# Substitutions in a nanobody against an AlpA family regulator

The surface this nanobody covers is a helix near the target's C-terminus and a neighbouring loop. The target is an AlpA family phage regulatory protein from Enterobacterales.

Target: MKQQRKPRAKISTPYPTSGNARKRHTADFLGISDATLNRWEKAGKIPKSFELEKGLSVFDAAEIRSWVDAKKAQREGV

Starting nanobody: DVQLVESGGGLVQPGGSLRLSCAASESIANIKLLAWYRQGPGEQRELVAVITKSGFALYADSVKGRFTISRDNAKNMVYLLMSNLRPEDTAVYYCNRDSRGPWGQGTQVTVSS

A model of the two together, with the target as the first chain:
Amino acid sequence: MKQQRKPRAKISTPYPTSGNARKRHTADFLGISDATLNRWEKAGKIPKSFELEKGLSVFDAAEIRSWVDAKKAQREGV
Amino acid sequence: DVQLVESGGGLVQPGGSLRLSCAASESIANIKLLAWYRQGPGEQRELVAVITKSGFALYADSVKGRFTISRDNAKNMVYLLMSNLRPEDTAVYYCNRDSRGPWGQGTQVTVSS
Repeated sequence: MKQQRKPRAKISTPYPTSGNARKRHTADFLGISDATLNRWEKAGKIPKSFELEKGLSVFDAAEIRSWVDAKKAQREGV
Repeated sequence: DVQLVESGGGLVQPGGSLRLSCAASESIANIKLLAWYRQGPGEQRELVAVITKSGFALYADSVKGRFTISRDNAKNMVYLLMSNLRPEDTAVYYCNRDSRGPWGQGTQVTVSS
């Protein structure tokens, strides 16, 4: 029987409908790991983050939500 | 509600290129998603490409690397640049913001030798 490590603390605030969101909040919203989000961003599969200041990267939350809607439309368009 | 009118279709040879245009009746600057769909003979309408407000694009696997969707908010235009066209790309192409309609008349693309 394998012991599962405890997950990181969940972000309790809802993902914004607009404005900026940090990487961790975006990964939680998408239901993926930070590593997966990094991979997708590097591969150009998801809208990129931008720096508000050196070392402070954020995503546009409205863009992430629109991207999710586009992915849903793409999957359901069959 | 915004009206979207497609144009730029035509007859091209395999390997050829076309640019489709979609003219909007009002500002598209705040429209979150704009898309091109197509419907071939006897086929269901399918999503070809979608572009977000900031310009991030997604494509159907069948057109990746050959088609480019873009938007020009200043001109209220959406474009689909199609290159290396194949007979399988023959369809009526539609521009829409909602996969459920209403649909315009579309613009016919025919790829034939």

Numbering is sequential along each chain, and every substitution is in the nanobody. All structures and binding outcomes are computed, not measured.

## Ser54 to Ala, Leu58 to Val, Tyr59 to Arg

Problem: How do these CDR2 substitutions affect the starting design?

Solution: Predicted affinity decreases, and no reliable pose emerges. Originally, Ser54 hydrogen-bonds to target Glu63, Leu58 packs against Ala70 and Lys71, and Tyr59's backbone bonds to Gln74. No single substitution can be blamed.

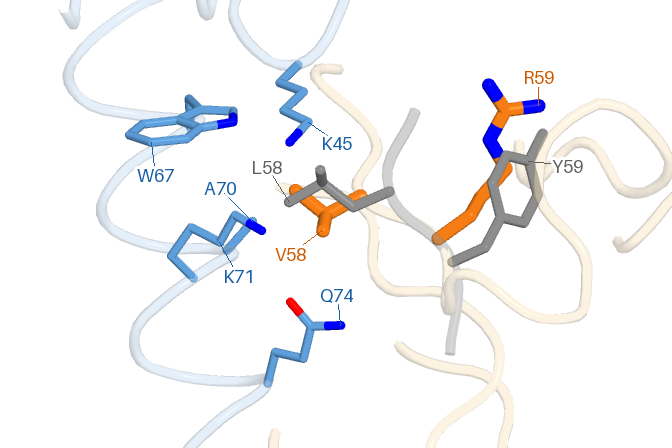
Leu58 to Val and Tyr59 to Arg near target Ala70, Lys71 and Gln74, with old side chains gray, new ones orange and target residues blue. Dashes in these pictures mark polar contacts in a single prediction; the text counts only contacts that most of the models share.

## Lys32 to Arg

Problem: What does arginine do here in CDR1?

Solution: It is predicted to be neutral. Lysine only grazes target Ser66, whereas arginine hydrogen-bonds to it and forms a salt bridge with Asp69. Nanobody Thr52 stops packing against Glu63. The starting design stays.

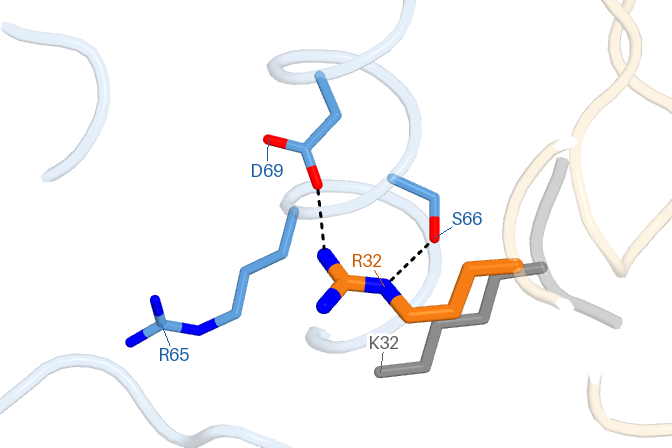
Lys32 to Arg beside target Ser66 and Asp69.

## Thr52 to Ile

Problem: What follows from removing this CDR2 hydroxyl?

Solution: Predicted affinity increases greatly. Threonine hydrogen-bonds to target Glu63; isoleucine instead packs against Ser66 and Trp67, while nanobody Leu33 leaves Ser66. Covering the tryptophan with hydrocarbon probably outweighs the lost bond. This mutant becomes the best design so far.

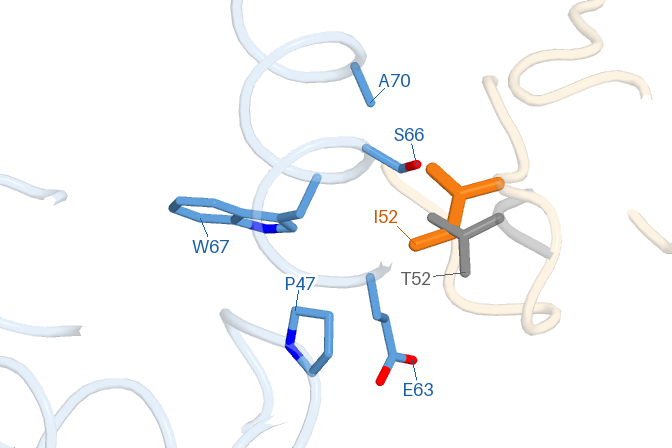
Thr52 to Ile near target Glu63, Ser66 and Trp67.

## Lys32 to Thr, Phe56 to His, Tyr59 to Gln

Problem: How does the Ile52 design respond to this combination?

Solution: It is predicted to be very harmful, and the placement becomes uncertain. Phe56, in CDR2, normally rests against target Gly44 through Pro47 and Trp67. More polar histidine may suit that patch poorly, but its effect is not isolated.

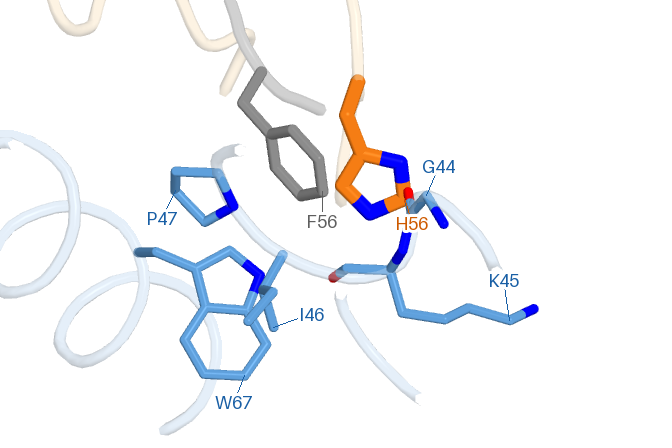
Phe56 to His beside target Gly44 through Pro47 and Trp67.

## Asp98 to Val

Problem: What happens when this CDR3 acid becomes nonpolar?

Solution: The substitution is predicted to be beneficial. Aspartate has no stable target contact, while valine packs against Ala73, whose methyl group plausibly prefers a nonpolar neighbour. Framework Leu47 loses target Gln74. Val98 joins the best design so far.

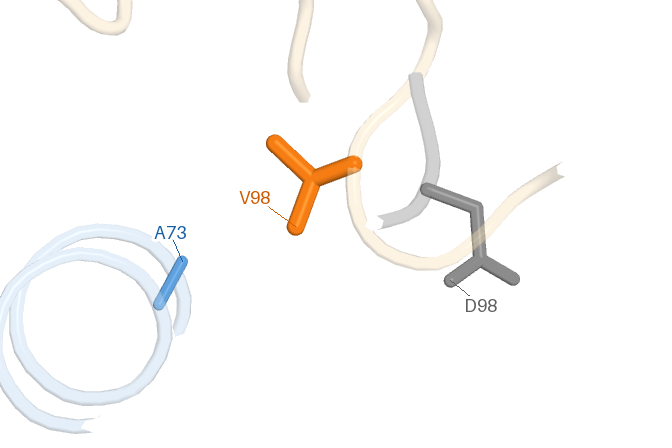
Asp98 to Val beside target Ala73.

## Lys32 to Gln, Leu33 to Ala, Phe56 to Tyr

Problem: How do these CDR1 and CDR2 substitutions fare together?

Solution: Predicted affinity decreases sharply. Tyr56 hydrogen-bonds to the target's loop backbone and Gln32 reaches Ala62 and Glu63, but Ala33 loses leucine's packing against Asp69 and Ala70. The pose shifts, and nanobody Leu47, Ser54 and Val98 also lose packing, which may outweigh the new bonds.

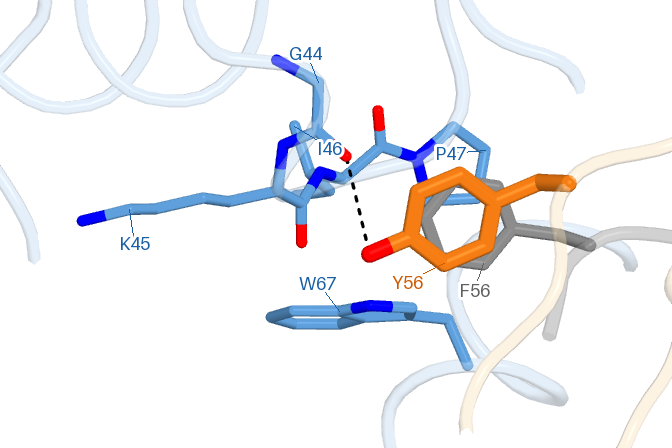
Phe56 to Tyr beside target Gly44 through Pro47 and Trp67.

## Val50 to Tyr

Problem: What does an aromatic ring do at this CDR2 position?

Solution: It is predicted to be highly deleterious. Valine packs against target Ala70, while the tyrosine mutant has no dependable pose. The ring is probably too bulky for this space.

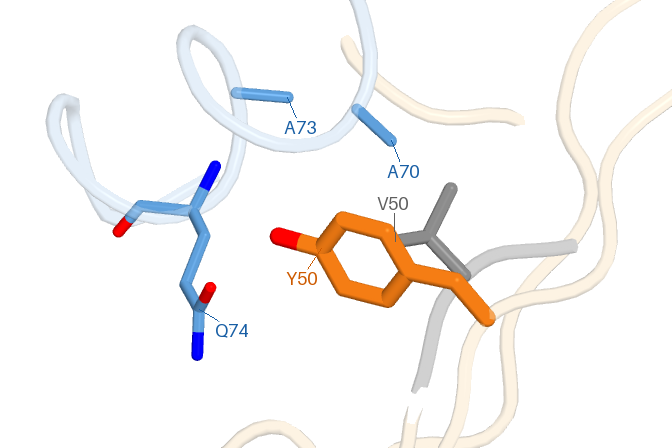
Val50 to Tyr near target Ala70, Ala73 and Gln74.

## Val50 to Phe, Phe56 to Trp, Leu58 to His

Problem: What is the effect of this set of rings in CDR2?

Solution: Predicted affinity decreases steeply, with no trustworthy pose. The original residues cover target Ala70, Lys71, Trp67 and the loop. Crowding is plausible, though it cannot be assigned to one substitution.

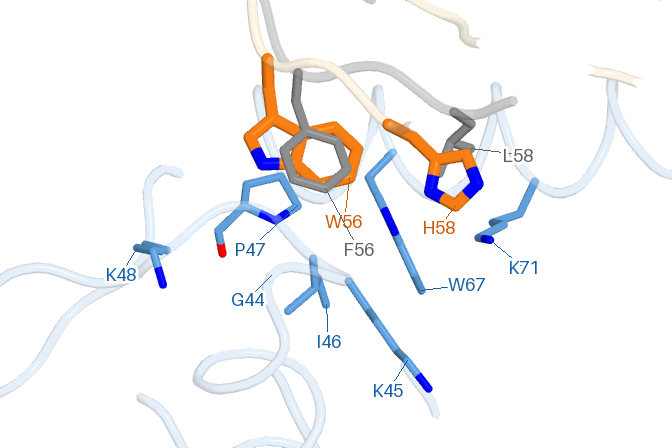
Phe56 to Trp and Leu58 to His near target Pro47, Trp67 and Lys71.

## Phe56 to Ser

Problem: How does a small polar residue compare with phenylalanine?

Solution: Serine is predicted to be very harmful, leaving the complex poorly defined. It cannot span the target's loop and Trp67 as the ring does, so this lone substitution suggests that Phe56 is an anchor.

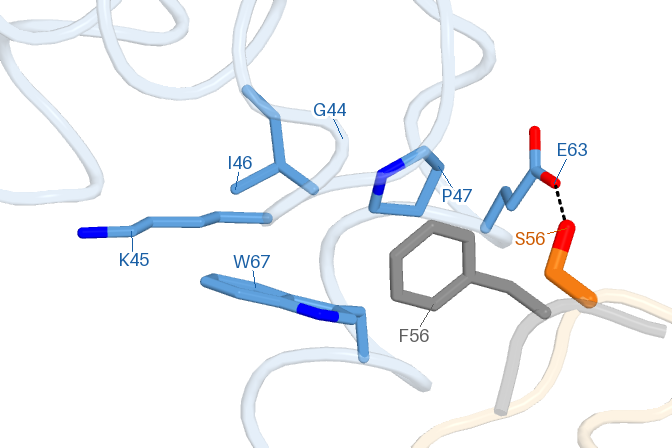
Phe56 to Ser near target Gly44 through Pro47 and Trp67.

## Asn30 to Gly

Problem: Does this CDR1 side chain matter?

Solution: Removing it is predicted to be harmless. Neither residue makes a lasting target contact, and Asn30 stays.

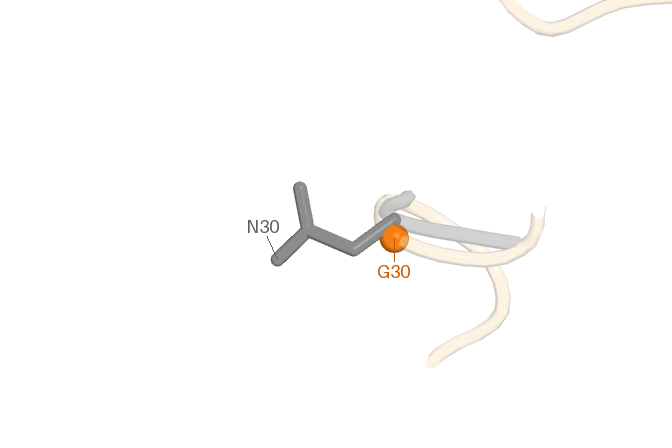
Asn30 to Gly, with no target residue close enough to draw.

## Arg100 to Ala

Problem: Does this CDR3 charge matter?

Solution: Predicted affinity is essentially unchanged. Neither arginine nor alanine steadily engages the target, and Arg100 is retained.

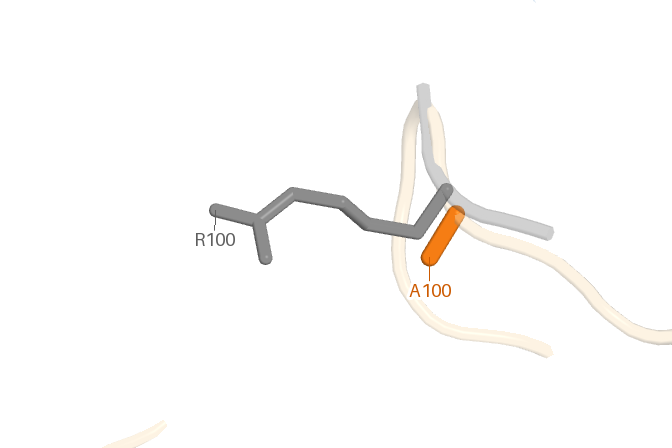
Arg100 to Ala, with no target residue within drawing range.

## Val50 to Phe

Problem: How does this substitution fare alone?

Solution: Predicted affinity decreases greatly. Phenylalanine keeps target Ala70 and adds Gln74, but nanobody Leu58 loses Ala70, and Leu47 trades Gly77 for Gln74. As with tyrosine, bulk seems the likely cause.

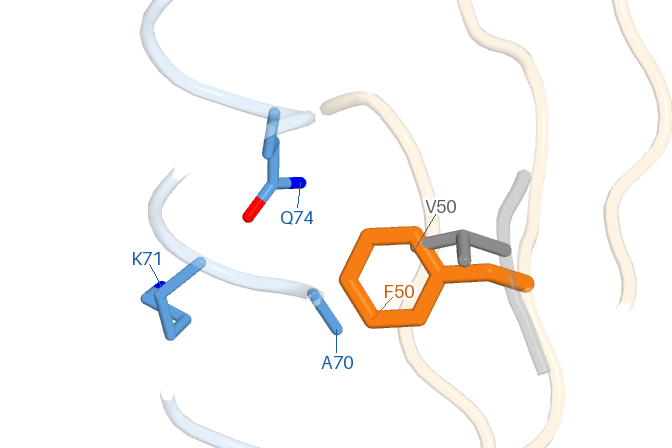
Val50 to Phe near target Ala70, Lys71 and Gln74.

## Leu33 to Phe

Problem: What does a larger hydrophobe do here in CDR1?

Solution: It is predicted to be strongly deleterious. The ring adds target Ser66 to leucine's Asp69 and Ala70, yet nanobody Val50 loses Ala70, and Leu47 exchanges Ala73 and Gly77 for Gln74. It may prop the surfaces apart.

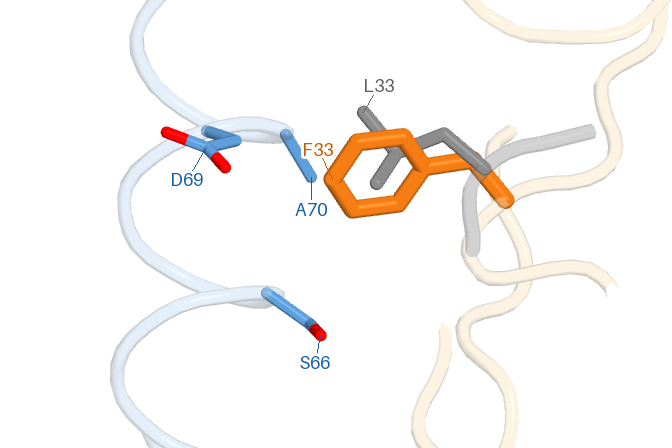
Leu33 to Phe beside target Ser66, Asp69 and Ala70.

## Lys53 to Glu, Ser99 to Lys, Gly101 to Thr

Problem: What comes of changing these CDR2 and CDR3 residues?

Solution: Together they are predicted to be helpful. None of the originals has a stable target contact. Now Glu53 hydrogen-bonds to Ser66, and Lys99 forms a salt bridge with Glu76 and packs against Val78; Thr101 stays unengaged. Individual contributions are unresolved, and all three enter the best design so far.

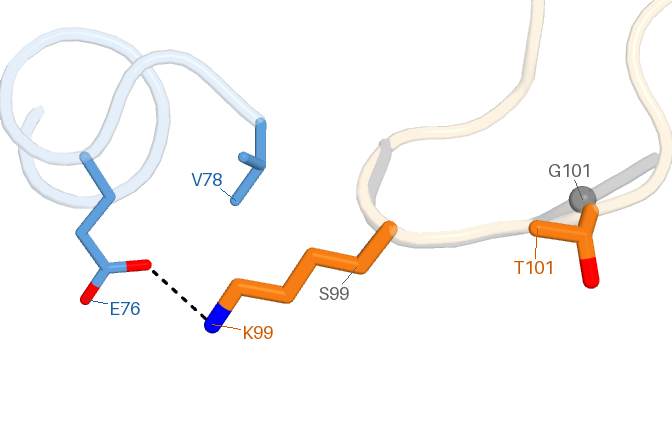
Ser99 to Lys and Gly101 to Thr, with target Glu76 and Val78.

## Ile52 to Val, Ser54 to Gly, Leu58 to Ile

Problem: How do these modest chemical changes in CDR2 add up?

Solution: Predicted affinity decreases sharply. Val52 loses target Trp67, and Gly54 loses the hydrogen bond to Glu63. Ile58 adds Trp67 and Gln74, but nanobody Val98 leaves Ala73. The combined losses probably dominate.

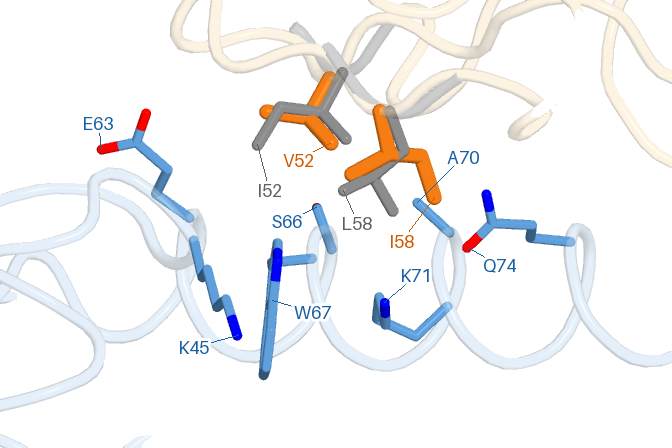
Leu58 to Ile and Ile52 to Val near target Ser66, Trp67 and Ala70.

## Lys32 to Arg

Problem: How does arginine fare in the current background?

Solution: It is again predicted to be neutral. Its hydrogen bond to target Ser66 and salt bridge with Asp69 return, perhaps only repaying the cost of shedding water. Lys32 stays.

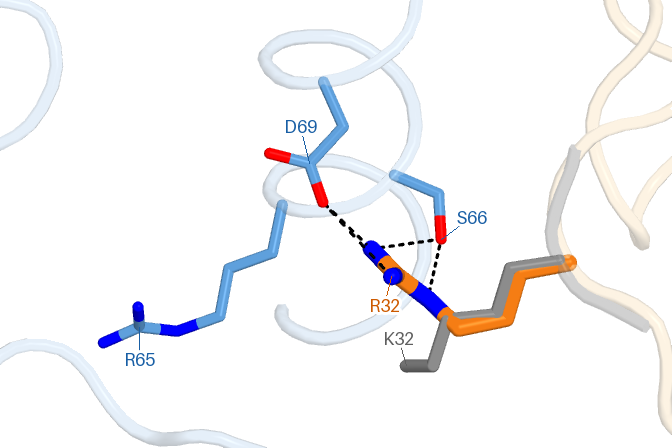
Lys32 to Arg near target Arg65, Ser66 and Asp69.

## Lys99 to Thr

Problem: What does a short, uncharged residue do here in CDR3?

Solution: It is predicted to be very harmful. Threonine packs against target Ser66, giving up the Glu76 salt bridge and Val78 contact. Lysine's reach and charge therefore appear important.

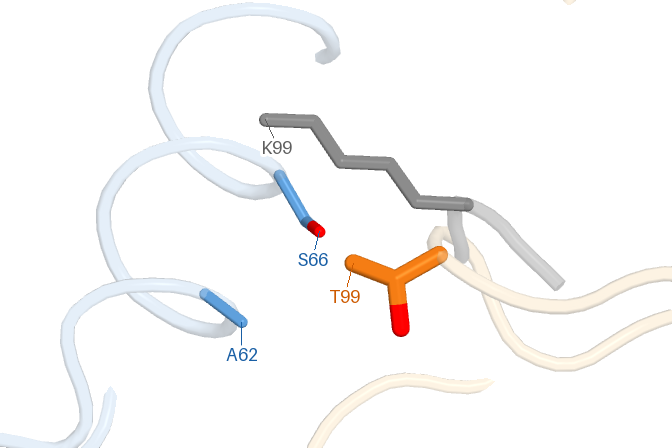
Lys99 to Thr near target Ala62 and Ser66, with the old binder laid onto the new pose.

## Leu58 to Phe

Problem: How does phenylalanine compare with this CDR2 leucine?

Solution: Predicted affinity decreases greatly. The ring adds target Trp67 and Gln74 to Ala70 and Lys71, but nanobody Val50 loses Ala70 and Val98 loses Ala73. As with Ile58, broader local contact may come at the neighbours' expense.

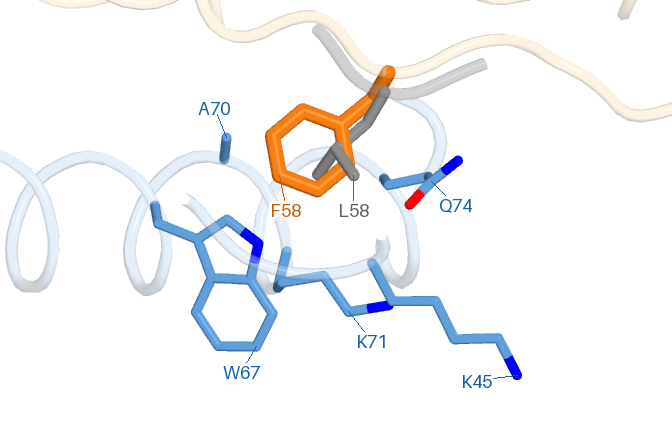
Leu58 to Phe near target Trp67, Ala70, Lys71 and Gln74.

## What this target wants

The best design overall carries Thr52 to Ile, Lys53 to Glu, Asp98 to Val, Ser99 to Lys and Gly101 to Thr. Its modelled interface is confident, and its predicted affinity is far above the starting design's.

Final nanobody: DVQLVESGGGLVQPGGSLRLSCAASESIANIKLLAWYRQGPGEQRELVAVIIESGFALYADSVKGRFTISRDNAKNMVYLLMSNLRPEDTAVYYCNRVKRTPWGQGTQVTVSS

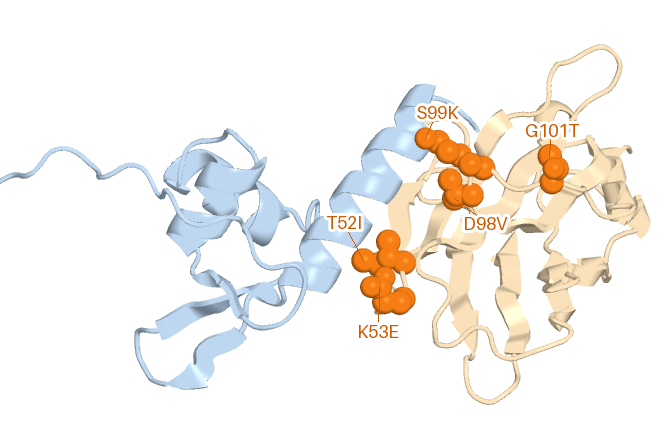
The final complex, with the target pale blue, the nanobody pale orange and side chains that differ from the start as orange spheres.

The predictions favor a closely fitting nonpolar centre: nanobody Phe56 against the target's loop and Trp67, Ile52 against Ser66 and Trp67, and aliphatic Leu33, Val50 and Leu58 around Ala70. Val98 and Leu47 cover target Ala73.

At the edges, they favor long, positive Lys99 opposite target Glu76. The model also retains hydrogen bonds from Ser54 to target Glu63, Glu53 to Ser66, Tyr59's backbone to Gln74 and framework Tyr37 to the Val78 backbone, although none is tested alone.

They disfavor aromatic rings at nanobody positions 33, 50 and 58, serine at 56 and threonine at 99. Across these mutants, an added contact is not expected to help when neighbouring residues lose their fit.